# A nanobody against FlaF, one mutant at a time

Target, the flagellar protein FlaF from Roseospira: MTPDDASRPTPPSTAEDDATALARVAVVLSSARESGDPVALDSALDLNLYLWVGIRTLVRRPDNALPPEVKDNLLHLSAYVARKCVHERATLDDADIGTLINANLQIAEGLLEGQLGAASAPV

Starting binder, a 116-residue nanobody (VHH): EVQLQASGGGLVQAGGSLRLSCAASRSDIVFISMGWYRQAPGKQRELVASIIIDGTTNYPDSVKGRFAISRDNAENTVYLQMNSLKPEDTAVYYCNTRTLLVRSFWGQGTQVTVSS

The site is a helical surface of FlaF. The binder's CDR1 and CDR2 lie along the target stretch from Asn73 to Arg83, with CDR1 also reaching Asn102 to Gln106, while CDR3 spans the surface from Glu69 across to Gly110. Numbering is sequential along each chain, not an antibody scheme.

Every structure and outcome here is a computed prediction, not a bench measurement. Each mutant is built on the current lead and compared with it, beginning with the starting binder.

## The loops along target Glu69 to Arg83

The first replacement is I32P in CDR1, where the binder's Ile32 rests against target Asn73 and His76. The calculation gives much weaker binding, and no reliable bound structure emerges. Proline restricts the backbone and removes an amide hydrogen, so it may distort the loop as well as give up the isoleucine's packing.

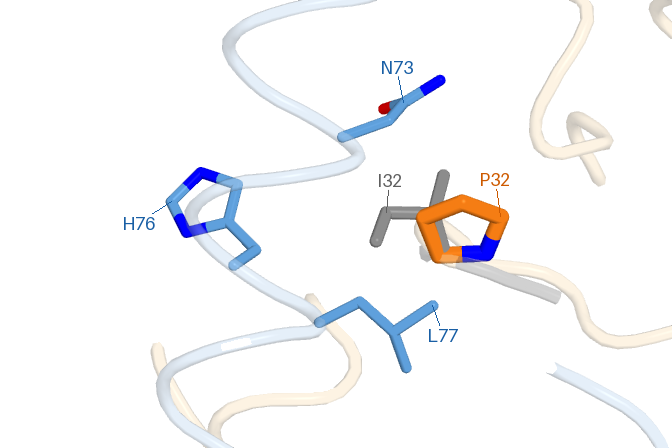
I32P beside target Asn73, His76 and Leu77, with the old side chain gray, the new one orange and target residues blue, as in all the close-ups. The close-ups each come from a single predicted structure, whose polar contacts are dashed; some don't hold up in repeat predictions, and the text doesn't count them.

Next come I53R and V102K together. Binder Ile53 packs against target Leu77 and Tyr80 and makes a backbone hydrogen bond to Arg83, while binder Val102 touches Glu69. This variant loses a great deal of predicted affinity and cannot be placed with confidence. Arginine seems a poor match for the nonpolar Leu77/Tyr80 patch, but the lysine could also be responsible.

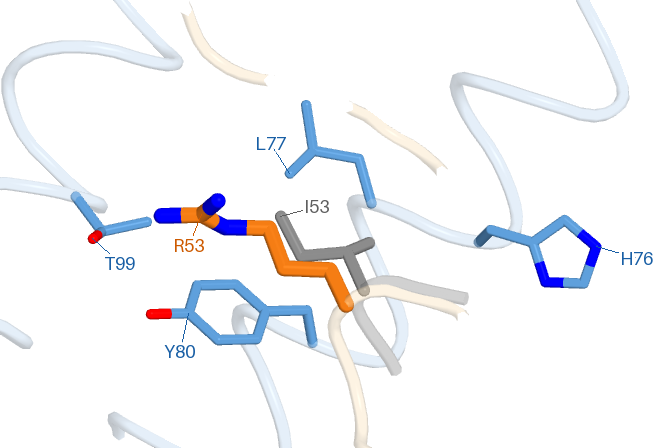
I53R with target His76, Leu77, Tyr80 and Thr99, the variant laid onto the earlier design's pose.

I32Q again replaces the isoleucine that lies on target Asn73 and His76. In the model, it leaves the binder worse at binding. Gln32 keeps only Asn73, although binder Ile53 picks up His76. A flexible, polar side chain probably fills this spot less well than a branched hydrocarbon.

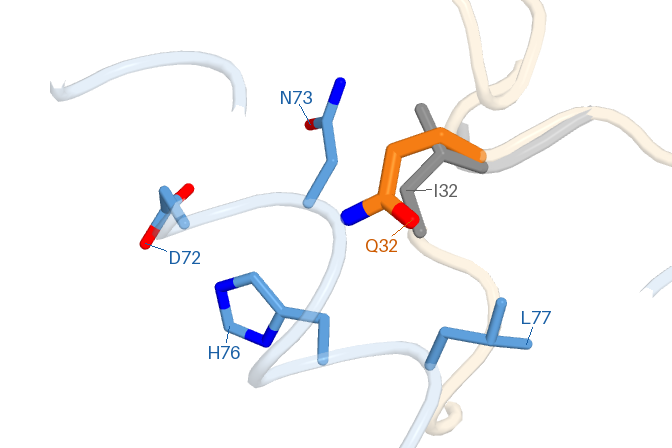
I32Q near target Asp72, Asn73, His76 and Leu77.

The next mutant pairs I52D with V102G, changing the binder residues that pack on target His76 and Glu69, respectively. The predicted interaction is weakened. Asp52 hydrogen-bonds to His76, but binder Asp54 loses its own bond to that histidine, and Gly102 has no lasting contact. The likely net effect is one hydrogen bond traded for another, with less packing at both positions.

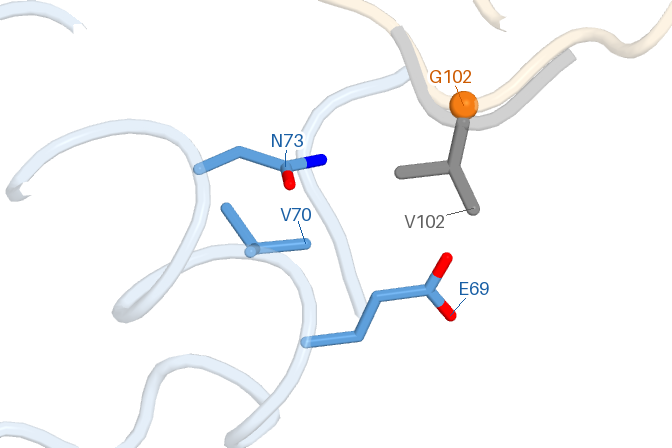
V102G near target Glu69, Val70 and Asn73.

I32F and I53V alter both the CDR1 contact with target Asn73 and His76 and the CDR2 contact with Leu77, Tyr80 and Arg83. The pair is predicted to fall far behind the current lead, with no trustworthy binding mode. Both new residues are hydrophobic, so shape may be the issue: phenylalanine could crowd its site, or valine could underfill its own.

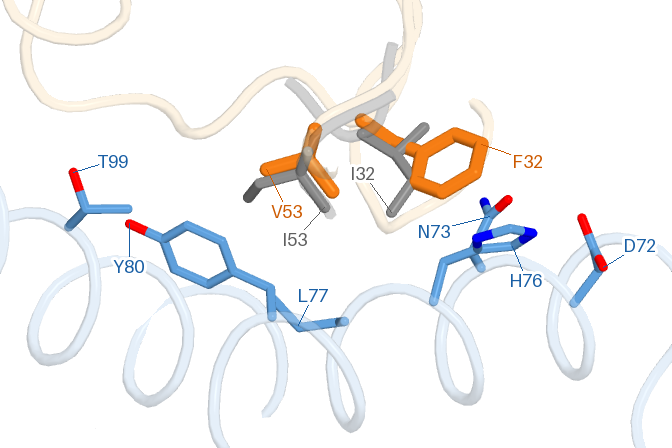
I53V and I32F with target Asp72, Asn73, His76, Leu77, Tyr80 and Thr99.

I32M is combined with R98G in CDR3. Ile32 sits on target Asn73 and His76, and binder Arg98 forms a salt bridge with Glu69. Together they make a much weaker predicted binder whose placement is uncertain. Glycine removes the charge and may loosen CDR3, though its effect cannot be separated from methionine's. The starting binder is still the lead.

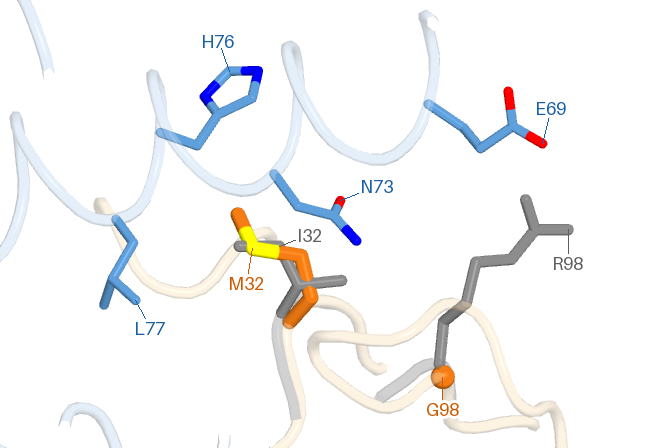
I32M and R98G with target Glu69, Asn73, His76 and Leu77.

## CDR3 between the target helices

L100Y changes a leucine that packs on target Leu77, Ala103, Gln106 and Ile107, with its backbone hydrogen-bonded to Asn73. Computed binding is much tighter, and this mutant becomes the current lead. Tyr100 keeps the backbone bond, Gln106 and Ile107, and exchanges Leu77 and Ala103 for Val70, Leu74 and Leu116. Binder Leu101 shifts from Gly110 to Val70. The larger ring appears to reach a hydrophobic area between the helices that leucine leaves uncovered.

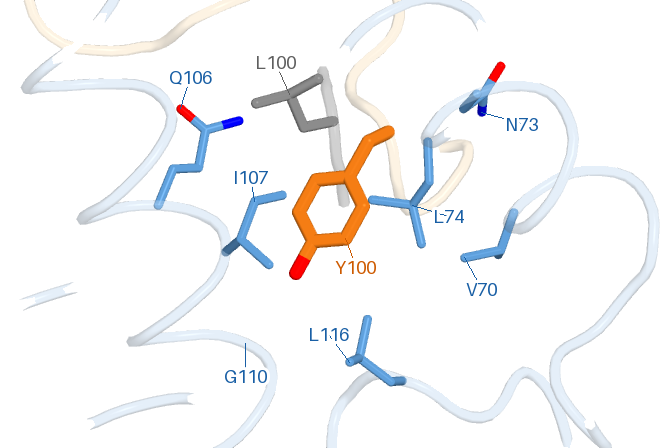
L100Y among target Val70, Asn73, Leu74, Gln106, Ile107, Gly110 and Leu116.

On that background, I53D and L101V replace the isoleucine lying on target Leu77 and Tyr80 and the leucine now touching Val70. The variant loses much of its predicted affinity, and the model finds no dependable pose. Burying a carboxylate against nonpolar side chains would be costly, but the shorter valine may contribute too.

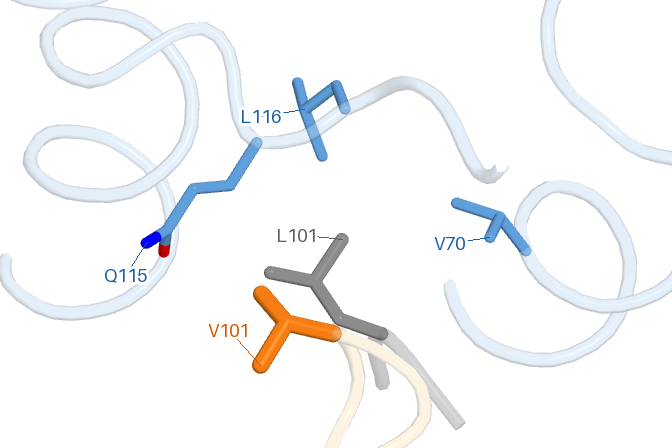
L101V with target Val70, Gln115 and Leu116, the variant laid onto the earlier design's pose.

## The surfaces around target His76 and Gln106

I52Y replaces the CDR2 isoleucine that leans on target His76. In the model, the binder gets better at binding, and Tyr52 joins Tyr100 in the current lead. The tyrosine still packs on His76, and binder Ile32 and Thr56 gain contact with it, while Ile53 loses its backbone bond to Arg83. An aromatic ring plausibly offers the histidine a broader face than isoleucine or aspartate can.

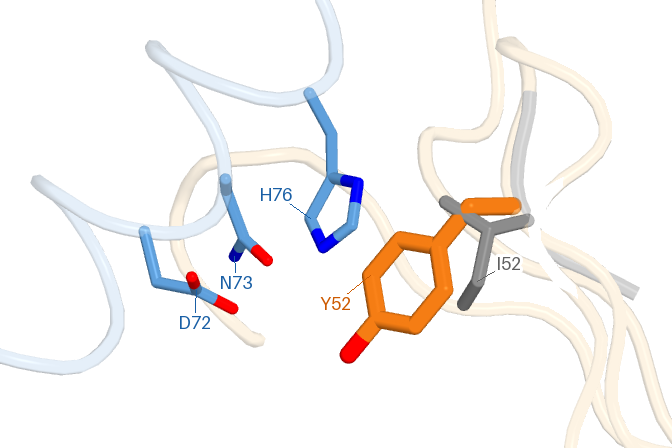
I52Y near target Asp72, Asn73 and His76.

V30D is in CDR1, where the valine packs on target Asn102 and Ala103 and its backbone hydrogen-bonds to Gln106. The predicted interaction is greatly weakened. Asp30 only grazes Thr99, Asn102 and Gln106, and the backbone bond is gone. Other contacts move too: binder Ile32 leaves His76, and Tyr100 slips from Leu74 toward Leu77 and Ala103. A charge probably cannot settle on this small, uncharged patch, and the disturbance seems to spread to CDR3.

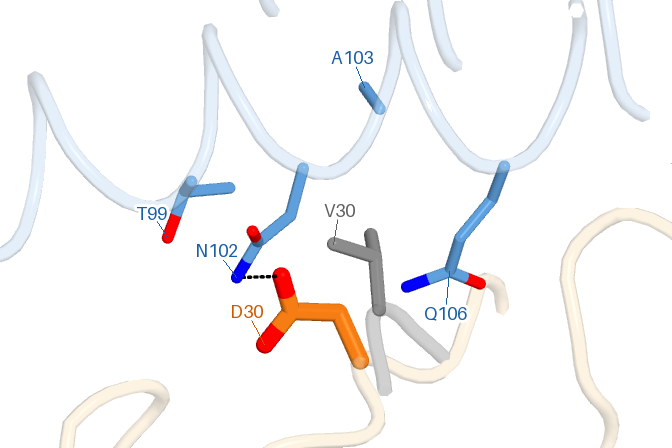
V30D with target Thr99, Asn102, Ala103 and Gln106.

## The CDR3 tip and target Gly110

Y100Q replaces the ring that packs on target Leu74, Gln106, Ile107 and Leu116, beside a backbone bond to Asn73. This mutant is predicted to underperform the current lead. Gln100 keeps the Asn73 bond, still touches Ile107 and adds hydrogen bonds to Gln106, including its backbone, but it loses both leucines. The extra hydrogen bonds apparently do not repay the lost hydrophobic burial, which makes sense because polar groups must give up water to form them.

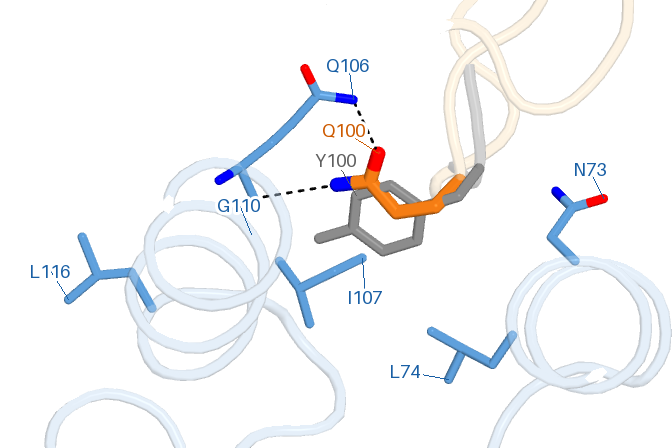
Y100Q among target Asn73, Leu74, Gln106, Ile107, Gly110 and Leu116.

Y100W comes with L101R. The tyrosine has the contacts just described, and binder Leu101 lies on target Val70 and Gln115. The pair gives a stronger predicted binder, and both replacements enter the current lead. Trp100 packs on Val70, Leu74, Ile107 and Gly110 and retains the Asn73 bond. Arg101 rests on Gly110 and hydrogen-bonds to its backbone, while binder Ile32 loses His76. Glycine leaves room for a bulky neighbor and keeps the target backbone accessible, so either replacement could help, and neither can be credited alone.

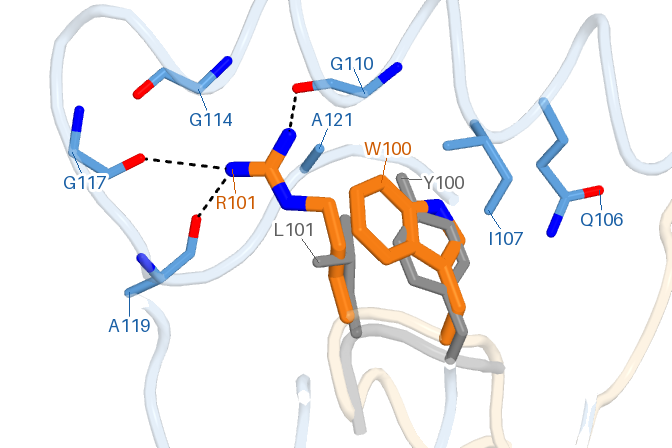
Y100W and L101R with target Gln106, Ile107, Gly110, Gly114, Gly117, Ala119 and Ala121.

R101K then changes the arginine that packs on and hydrogen-bonds to target Gly110. Computed binding is essentially unaltered, so the lead keeps arginine. Lys101 makes the same contacts, suggesting that a long side chain ending in a hydrogen-bond donor is enough here.

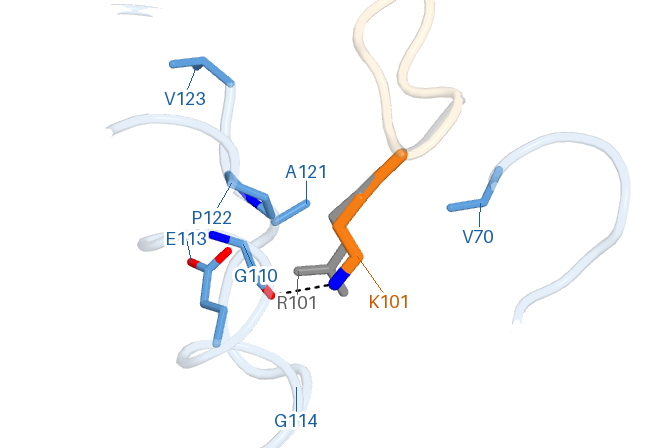
R101K with target Val70, Gly110, Glu113, Gly114, Ala121, Pro122 and Val123.

## Surrounding positions in the CDRs

I29Y and I32E are both in CDR1. Binder Ile29 only brushes target Gln106, and Ile32 now packs on Asn73 and Leu77. The variant loses predicted affinity. Tyr29 reaches Val123 at the target's C-terminus, and Glu32 keeps the isoleucine's partners. The contacts do not explain the loss, although a charge beside Leu77 is a reasonable suspect.

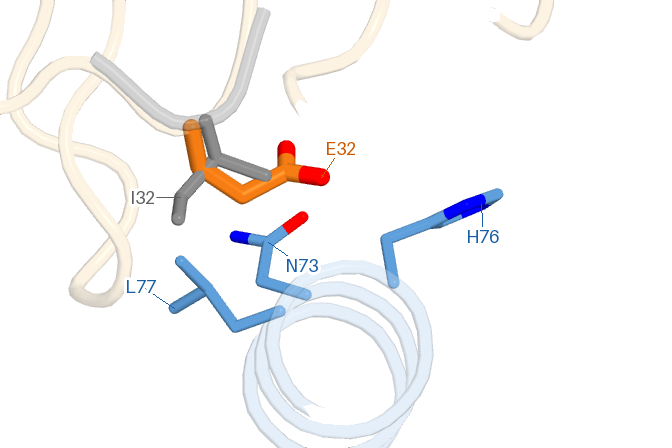
I32E beside target Asn73, His76 and Leu77.

R98K replaces the binder arginine that forms the salt bridge with target Glu69. In the model, the binder is no better or worse at binding, and Arg98 stays. Lys98 hardly reaches the glutamate, so a close salt bridge seems dispensable, at least while a positive charge remains nearby.

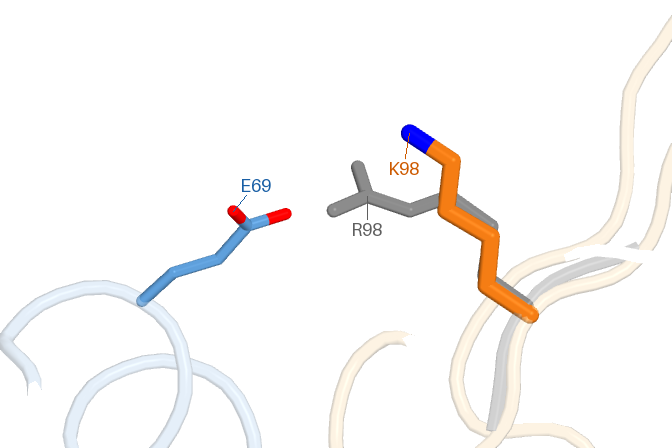
R98K with target Glu69.

T56N changes a CDR2 threonine that packs on target His76. The predicted interaction is preserved, and the lead is unchanged. Asn56 touches the same histidine, so either small polar residue appears adequate.

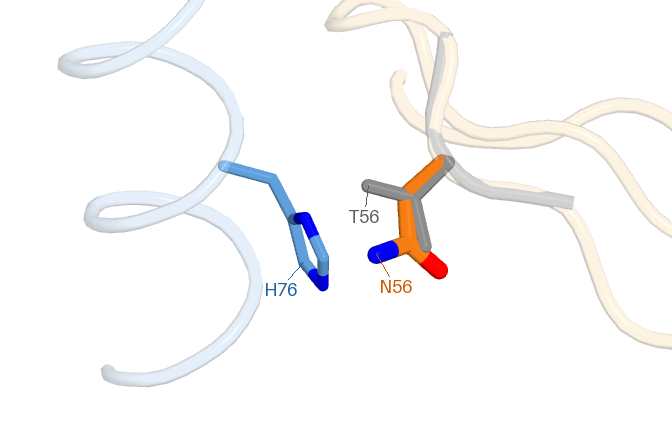
T56N with target His76.

V30I adds a carbon to the valine that sits on target Asn102 and Ala103 and bonds through its backbone to Gln106. The mutant roughly matches the current lead in predicted binding and is not carried forward. Ile30 keeps those interactions and also packs on Thr99 and Gln106. Valine may already supply the nonpolar coverage this patch needs.

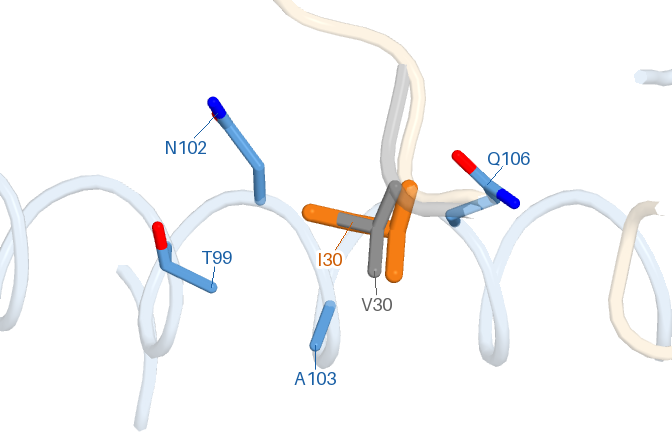
V30I with target Thr99, Asn102, Ala103 and Gln106.

T99K replaces a binder threonine in CDR3 that makes only glancing contact with target Asn73 and Gln106. It leaves a weaker predicted binder. Lys99 packs on Gln106, so lost contact is no explanation. Perhaps the branched threonine helps shape the loop next to Trp100.

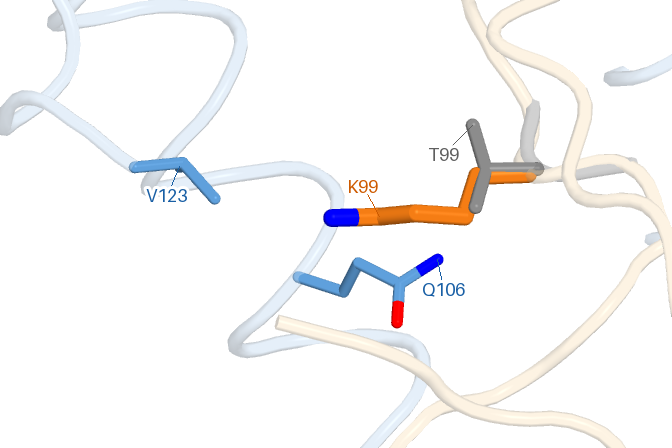
T99K with target Gln106 and Val123.

R101L and V102F change the arginine bonded to target Gly110 and the valine packed on Glu69. The calculation gives weaker binding. Leu101 touches Val70 and Gly110 without the hydrogen bond, and Phe102 touches Glu69 and Val70. Losing that bond may be the cost, but so may the added bulk at position 102, so this pair does not settle what Arg101 contributes.

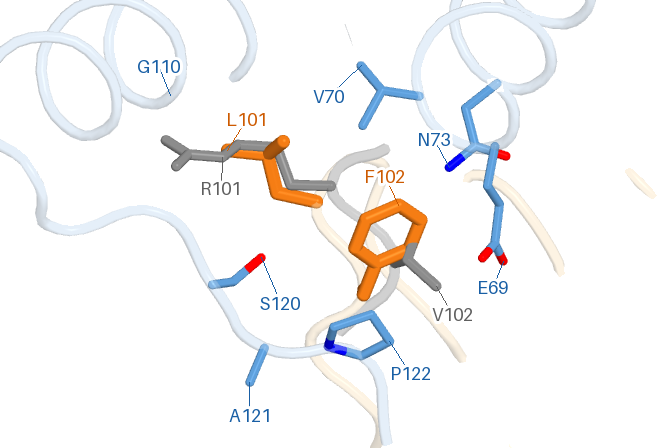
R101L and V102F with target Glu69, Val70, Asn73, Gly110, Ser120, Ala121 and Pro122.

## What FlaF wants from a binder

The best design overall carries I52Y, L100W and L101R relative to the start. It is predicted to bind far better than the starting nanobody, with a confidently modelled interface.

Its sequence: EVQLQASGGGLVQAGGSLRLSCAASRSDIVFISMGWYRQAPGKQRELVASIYIDGTTNYPDSVKGRFAISRDNAENTVYLQMNSLKPEDTAVYYCNTRTWRVRSFWGQGTQVTVSS

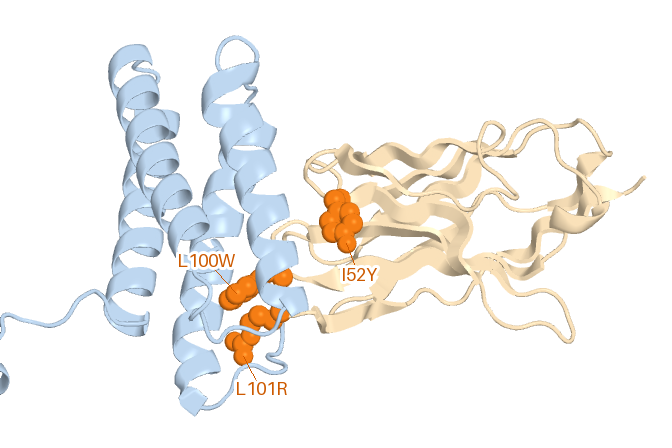
The whole final complex, with the target pale blue, the binder pale orange and the side chains that differ from the start as orange spheres.

Above all, the predictions favor a large aromatic at binder position 100, packed against target Val70, Leu74 and Ile107, with its backbone bonded to Asn73. They also favor tyrosine at 52 against His76, which binder Asp54 and Thr56 help surround. At 101, arginine and lysine serve equally well in reaching the Gly110 backbone, although their advantage over leucine is not isolated.

Elsewhere, the predictions favor keeping branched hydrophobic residues in the binder: valine or isoleucine at 30 over target Asn102 and Ala103, isoleucine at 32 against Asn73 and Leu77, and isoleucine at 53 on Leu77 and Tyr80. The case for Ile53, like that for Val102, rests only on paired replacements. Position 98 accepts arginine or lysine, and 56 accepts threonine or asparagine.

The clearest things to avoid are aspartate at 30, proline or glutamine at 32, lysine at 99 and glutamine in place of the ring at 100. On this target, the predictions favor well-fitted nonpolar packing, and an added hydrogen bond or contact does not by itself make a design better.